Substitutions in a nanobody against translation initiation factor IF-1

A histidine, whose ring can both pack against side chains and form hydrogen bonds, sat on a strand at this nanobody's site on translation initiation factor IF-1. All structures and outcomes described here came from computation, and none was measured.

Target sequence: MAKKDGAIEVEGRVVEPLPNAMFRIELENGHKVLAHISGKMRQHYIRILPEDRVVVELSPYDLSRGRIVYRYK

Starting nanobody: QVQLQESGGGLVQAGGSLRLSCAASGSTSNILAMGWYRQAPGKQRELLASINNTGTTDYADSVKDRFTISRDNAKNTVYLQINSLKPEDTAVYYCNSLNISSSNRLIDYWGQGTQVTVSS

The predicted pose of the binder on its target:
Amino acid sequence: MAKKDGAIEVEGRVVEPLPNAMFRIELENGHKVLAHISGKMRQHYIRILPEDRVVVELSPYDLSRGRIVYRYK
Amino acid sequence: QVQLQESGGGLVQAGGSLRLSCAASGSTSNILAMGWYRQAPGKQRELLASINNTGTTDYADSVKDRFTISRDNAKNTVYLQINSLKPEDTAVYYCNSLNISSSNRLIDYWGQGTQVTVSS
């Protein structure tokens, strides 16, 4: 998996879906971030449900600009 | 590095209110969010409220109708207004900042805590 320059990857738990294919994700420390599902995961019809464990690519400047890039089974 | 200094705790009767303050200093441009946690004896630390650098707030269900987080960006200070206090709100309250490190990792910084004691 190639990482973009400046991207942060964090693990989290899906709390709830939001409008426009966004999701609220809770980090281990309790803070929440917002993320959309990646285009690749959408193309493969990966569904994201509450309580799923995911990896989120975050902007190093804005917690509301995350991208879900992986879902654990 | 970020230093956090809390103030505003104390003893209050049930039904009362307090306003907690947390001043951040140091590498404040790297702060992505600030939050308030509490920990009562024998219990796990819990996140009560957070505010991110775009102004979005979030609250734990247990406090969302009684607590309000706000921020004064000019002073790098966050506040927690805590109203309608109950004895079960008795705890040490900690300010937290969620930062980005030079290694592009999320790091928590913590204040030393301020005691809130609610008497019945």

Residues are numbered sequentially along each chain, without an antibody numbering scheme. At the start, that histidine, target His31, met binder Leu47, Asn96 and Leu98, while target Lys32 formed a salt bridge with binder Asp58. The nanobody's CDR1 and CDR2 loops reached the target loop from Pro60 to Ser64, and CDR3 covered target Gly6, Ile8 and Val10. Each mutant was made from, and compared with, the best design so far.

1. Binding to the target after Ile100Pro was predicted to improve. In CDR3, isoleucine had rested against target Ile8, whereas proline lay against target Pro60. Its compact nonpolar ring may have suited that surface in this setting. The mutant became the best design so far.

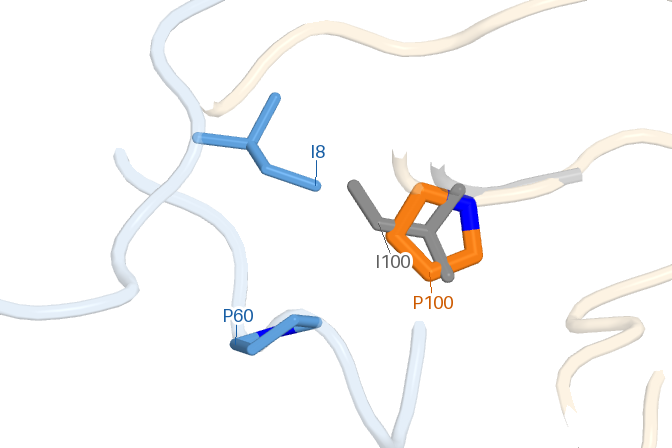
Ile100Pro is shown near target Ile8 and Pro60, with the old side chain gray, the new one orange and target residues blue. Throughout, dashed lines are the polar contacts of just the one model drawn; a bond that most other predictions lack is treated as absent in the text.

2. Under Asn96Tyr, the modelled interaction was strongly disfavoured. This CDR3 asparagine had hydrogen-bonded to target His31, and the mutant could not be placed reliably on the target. The large ring may have lacked room. Asn96 stayed.

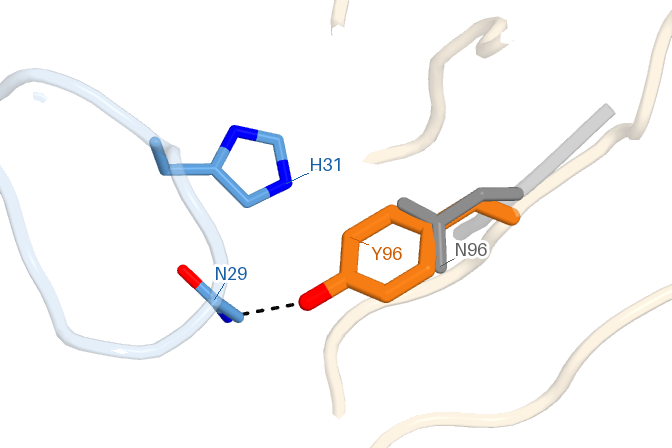
Asn96Tyr is shown near target Asn29 and His31.

3. Leu32Gly counted as a downgrade to predicted binding. The CDR1 leucine had covered target Pro60, Tyr61 and Leu63, but glycine only grazed Leu63. New hydrogen bonds from binder Asn52 to target Asp62 and Ser64 apparently could not replace that packing, so the mutant was dropped.

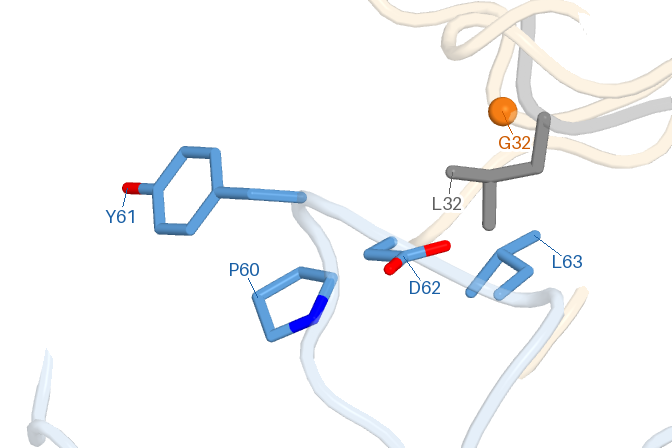
Leu32Gly is shown near target Pro60, Tyr61, Asp62 and Leu63.

4. Computed binding after Leu32Gly with Asn52Phe improved. Gly32 again gave up the leucine's packing, but CDR2 position 52, previously without a stable partner, now pressed on target Leu63 and Ser64. Binder Ser50 gained a hydrogen bond to target His31 as Asn96 lost its own. Since Leu32Gly alone had hurt, phenylalanine made the difference on that background, plausibly by covering Leu63 from another position. Both substitutions were kept.

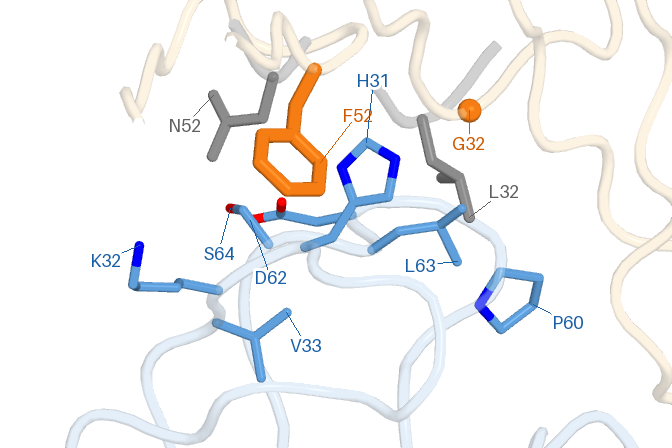
Leu32Gly and Asn52Phe are shown near target His31, Val33, Pro60, Leu63 and Ser64.

5. Binding after Phe52Thr was predicted to fall. Threonine still met target Ser64 but no longer Leu63, and the hydrogen bonds from binder Ser50 to target His31 and from binder Asn53 to the target Tyr61 backbone disappeared. A short polar side chain seemed a poor cover for leucine. Phe52 stayed.

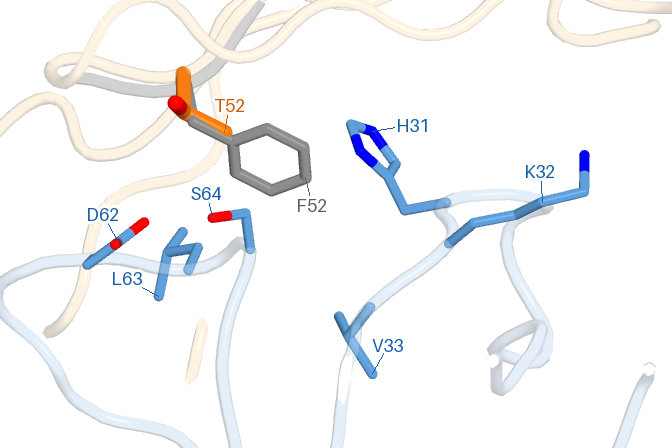
Phe52Thr is shown near target His31, Leu63 and Ser64.

6. With Gly32His and Pro100Thr, the predicted interaction was heavily disfavoured. Histidine restored CDR1 packing on target Leu63, but threonine kept only target Ile8, where proline had also reached Pro60 and Leu63. Binder Leu106 left Leu63 too. Thinner nonpolar cover from CDR3 may have mattered, though neither substitution was tested alone. Both were discarded.

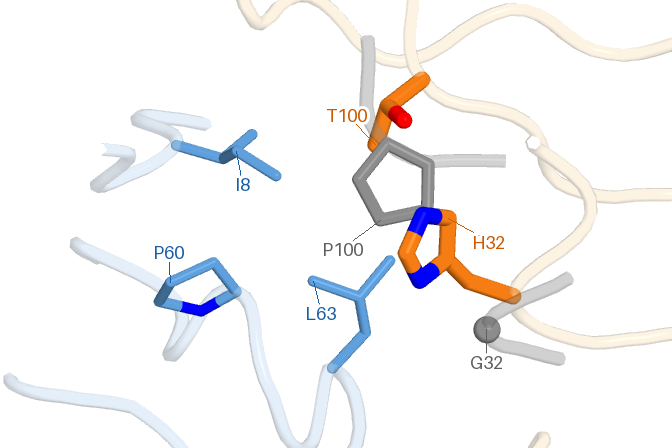
Gly32His and Pro100Thr are shown near target Ile8, Pro60 and Leu63.

7. Gly35Phe with Leu98Ile amounted to a large downgrade in modelled binding. The new CDR1 ring lay against target His31, while CDR3 position 98 went from packing on that histidine to brushing it. Binder Ser50 and Asn53 lost their hydrogen bonds, and Asp58 its salt bridge. Reshaping the surface around His31 may have displaced CDR2, and the pair was dropped.

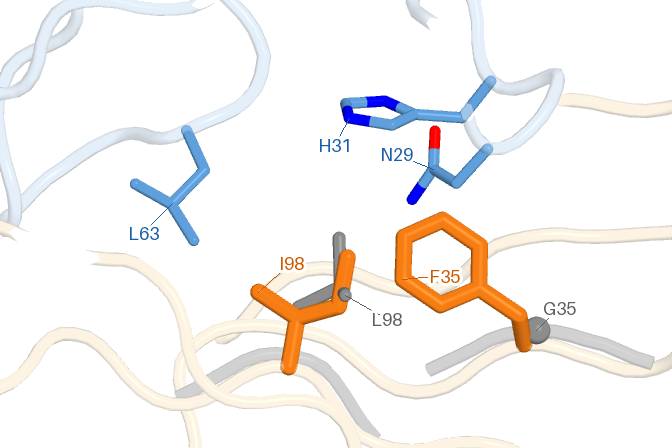
Gly35Phe and Leu98Ile are shown near target Asn29, His31 and Leu63.

8. Predicted binding after Leu106Lys deteriorated. The CDR3 leucine had sat against target Ile8, Val10 and Leu63, whereas lysine only skimmed target Met1 and Ala2 in a shifted pose. A charged tip probably suited the hydrophobic patch poorly, so Leu106 was retained.

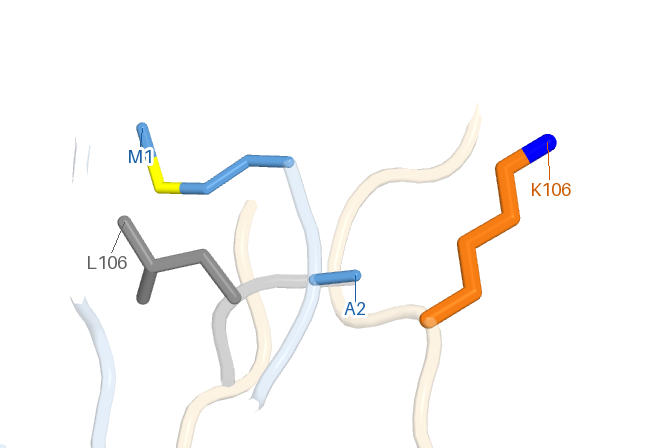
Leu106Lys is shown near target Met1 and Ala2, with the old binder laid onto the new pose.

9. Binding after Ala33Ser and Phe52Trp was computed to drop sharply. Serine in CDR1 hydrogen-bonded to target His31. Tryptophan kept target Leu63 and Ser64, adding Val33 and a hydrogen bond to the Lys32 backbone. However, binder Ser50 and Asn53 lost their hydrogen bonds, and Pro100 left target Pro60. These exchanges did not readily explain so large a decline. Neither substitution was kept.

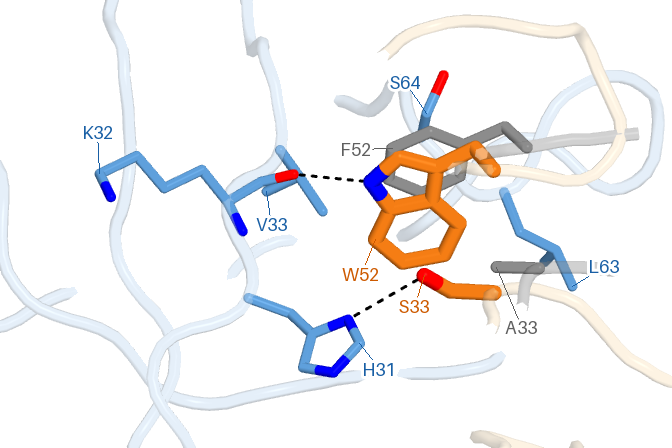
Ala33Ser and Phe52Trp are shown near target His31, Lys32, Val33, Leu63 and Ser64.

10. Under Phe52Val with Arg105Gly, the modelled interaction was disfavoured. Valine still met target Leu63 and Ser64, and CDR3 position 105 remained peripheral to target Ile8. Yet the hydrogen bonds of binder Ser50 and Asn53 vanished, along with the Asp58 salt bridge. The smaller side chain may have seated CDR2 differently, though the glycine could also have contributed. The mutant was set aside.

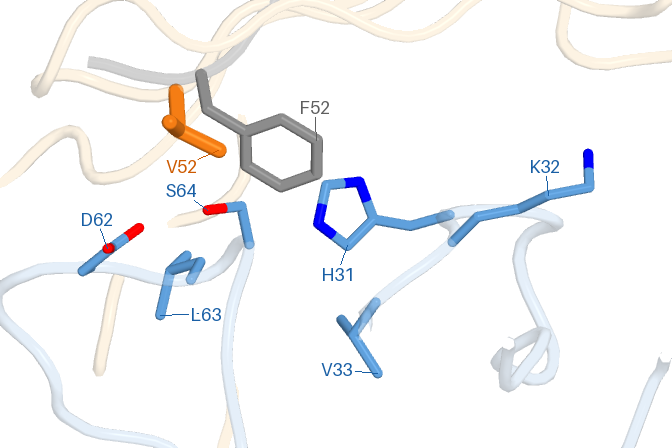
Phe52Val is shown near target His31, Lys32, Leu63 and Ser64.

11. Met34Val with Pro100Ile was an upgrade to predicted binding. CDR1 position 34 hardly reached target His31 before or after, and the restored isoleucine met target Ile8 and Pro60. In CDR2, Asn53 exchanged the target Tyr61 backbone for those of Pro60 and Leu63, while Thr54 hydrogen-bonded to target Asp62. That closer polar fit may explain the gain, and proline's earlier advantage was evidently no fixed rule. Both substitutions were carried forward.

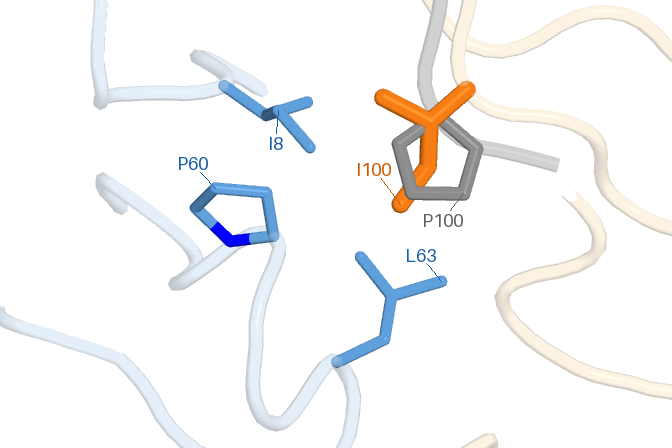
Pro100Ile is shown near target Ile8, Pro60 and Leu63.

12. Computed binding after Phe52Val and Leu98Trp deteriorated greatly. Phe52 had covered target Val33, Leu63 and Ser64, and Leu98 had spanned target His31 and Leu63. The mutant had no dependable pose. Valine had allowed one earlier, hinting that tryptophan was too bulky, although the background differed. The pair was rejected.

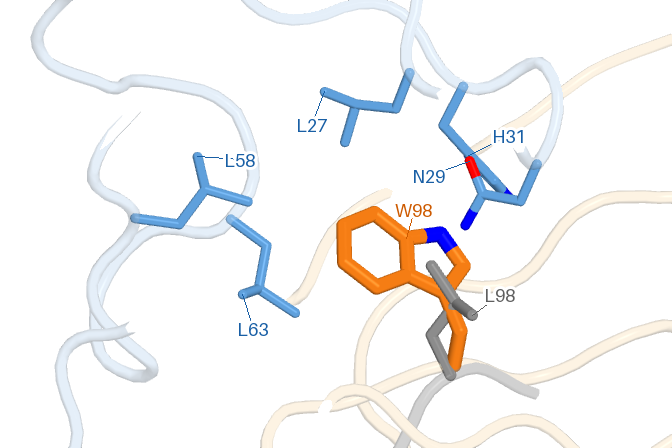
Leu98Trp is shown near target Leu27, Asn29, His31, Leu58 and Leu63.

13. Binding after Tyr59Gly with Leu98Phe was predicted to be much reduced. Phenylalanine kept the leucine's partners, target His31 and Leu63. CDR2 Tyr59 had only brushed target Lys32, but in the mutant its neighbour Asp58 lost both packing and salt bridge there. Either a loosened backbone or the larger ring could have been responsible, and both were dropped.

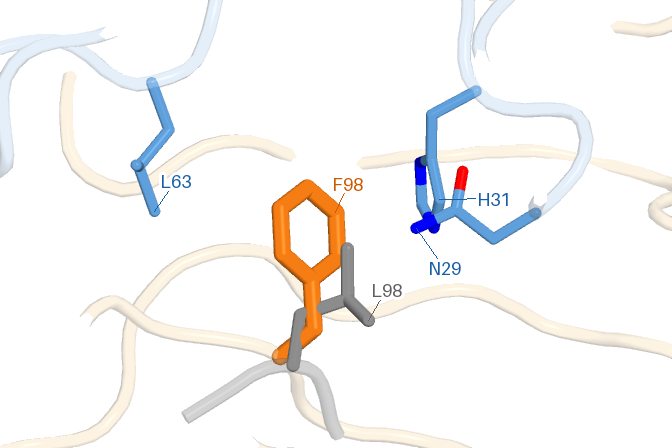
Leu98Phe is shown near target Asn29, His31 and Leu63.

14. With Phe52Leu and Asn104Met, the computed interaction was strongly disfavoured. The substitutions replaced the ring over target Val33, Leu63 and Ser64 and a CDR3 side chain resting on target Ile8. No trustworthy pose emerged, so contacts could not apportion the loss. The best design so far stood.

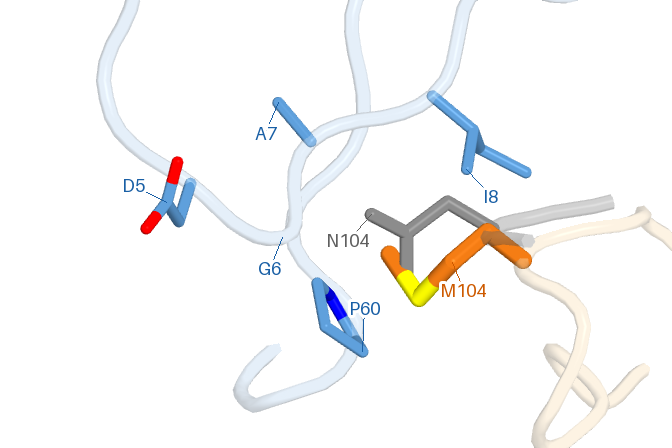
Asn104Met is shown near target Gly6, Ile8 and Pro60.

15. Leu106Tyr represented a steep downgrade in predicted binding. Tyrosine kept target Ile8 and reached Val10 but left Leu63, while binder Asn53 and Thr54 lost their hydrogen bonds to the target loop. As with lysine, a longer side chain with a polar end seemed unable to fit as leucine did. Leu106 remained.

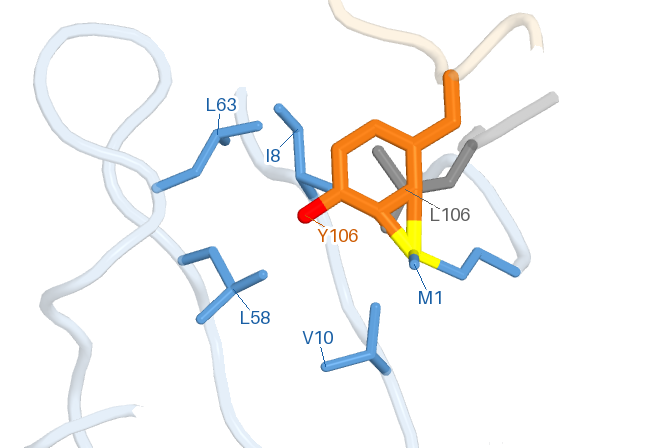
Leu106Tyr is shown near target Ile8, Val10 and Leu63.

16. Modelled binding after Ser50Asn and Phe52Met deteriorated severely. These CDR2 positions had supplied a hydrogen bond to target His31 and packing on target Val33, Leu63 and Ser64. The mutant's placement was too uncertain to reveal which change mattered, and it was discarded.

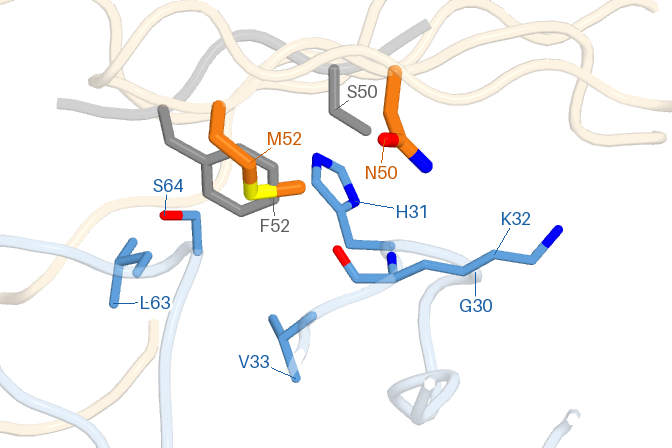
Ser50Asn and Phe52Met are shown near target His31, Val33, Leu63 and Ser64.

17. Binding after Thr54Ser with Asn104Trp was predicted to improve. Serine preserved threonine's hydrogen bond and packing with target Asp62. Tryptophan spread across target Gly6, Ile8 and Pro60, where asparagine had met only Ile8, and binder Ile100 gained target Leu63. The broad ring was a plausible source of the gain, though it was never tested alone. This became the best design so far.

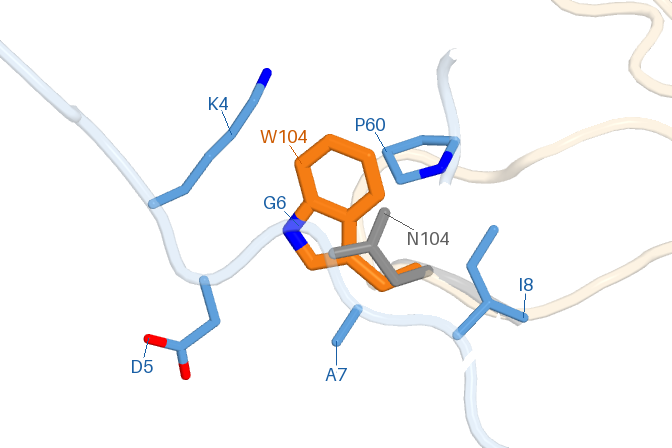
Asn104Trp is shown near target Gly6, Ile8 and Pro60.

18. Under Val34Gly with Ser54Met, the predicted interaction was markedly disfavoured. Position 34 stayed at the fringe of target His31. Methionine lay against target Asp62 but lacked the hydroxyl to bond with it, and binder Asp58 lost its salt bridge. Glycine may also have loosened CDR1. Neither was retained.

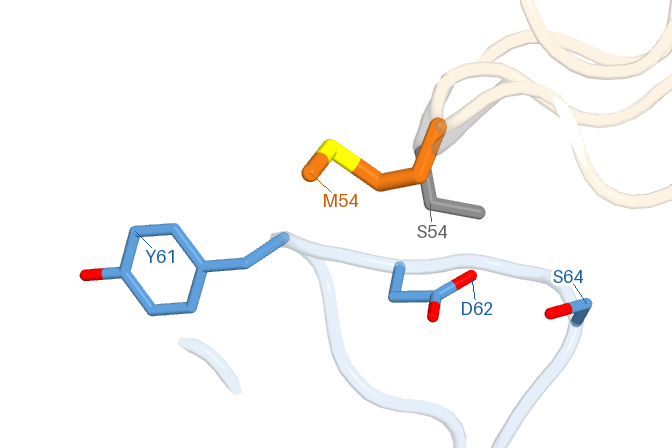
Ser54Met is shown near target Tyr61, Asp62 and Ser64.

19. Ser50Glu with Trp104Glu was a major downgrade in computed binding. Glu50 still hydrogen-bonded to target His31, but framework Leu47 left target Gly30 and His31, and Tyr37 lost its bond to the target Asn29 backbone. Glu104 kept only target Gly6, giving up Ile8 and Pro60. Crowding at the histidine and charge beside a nonpolar surface may both have hurt. The pair was dropped.

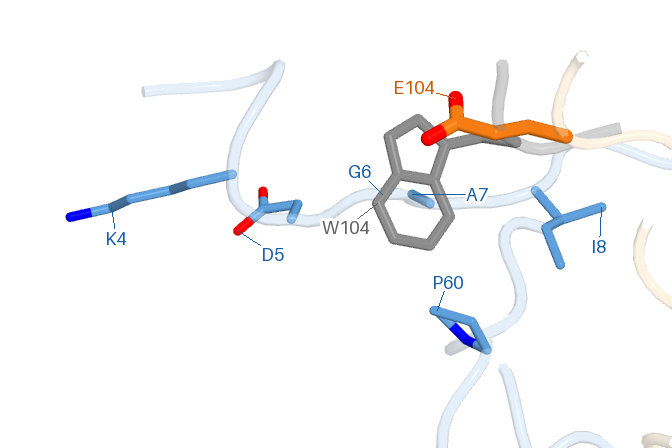
Trp104Glu is shown near target Gly6, Ile8 and Pro60.

The best design overall was mutant 17, carrying Leu32Gly, Met34Val, Asn52Phe, Thr54Ser and Asn104Trp. Its predicted binding was far better than that of the starting nanobody, and its interface was modelled with confidence.

Final nanobody: QVQLQESGGGLVQAGGSLRLSCAASGSTSNIGAVGWYRQAPGKQRELLASIFNSGTTDYADSVKDRFTISRDNAKNTVYLQINSLKPEDTAVYYCNSLNISSSWRLIDYWGQGTQVTVSS

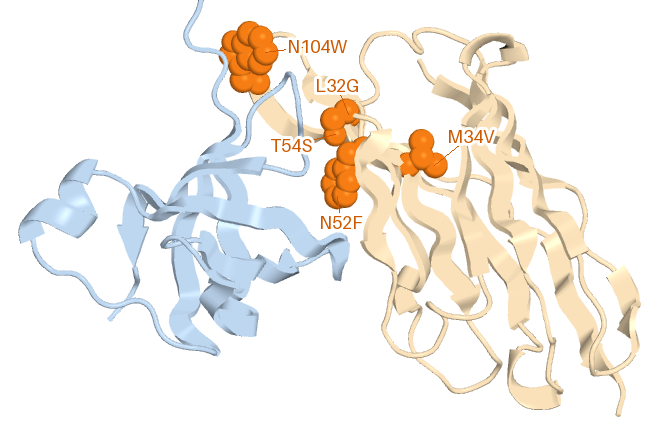
The final complex is shown with the target pale blue, the binder pale orange and side chains that differ from the start as orange spheres.

The predictions favoured nonpolar cover over target Ile8, Pro60 and Leu63, with polar contacts around it. Binder Phe52 covered target Val33, Leu63 and Ser64, Leu98 spanned His31 and Leu63, and Leu106 joined Ile8 to Leu63. Position 100 accepted isoleucine or proline depending on context, and tryptophan at 104 extended the cover to target Gly6.

Among polar contacts, the predictions favoured small hydroxyl side chains at binder position 50 for target His31 and at 54 for target Asp62. Binder Asn53 held the target loop's backbone and Asp58 paired with target Lys32, while framework Tyr37 and Leu47 met the stretch from target Asn29 to His31.

The models argued against tyrosine at 96 and against lysine or tyrosine at 106. Every mutant that replaced Phe52 or Leu98, enlarged Ser50 or put a charge at 104 also fared worse, although most carried a second substitution. New contacts generally did not pay in these predictions when they came with the loss of the CDR2 hydrogen bonds or salt bridge.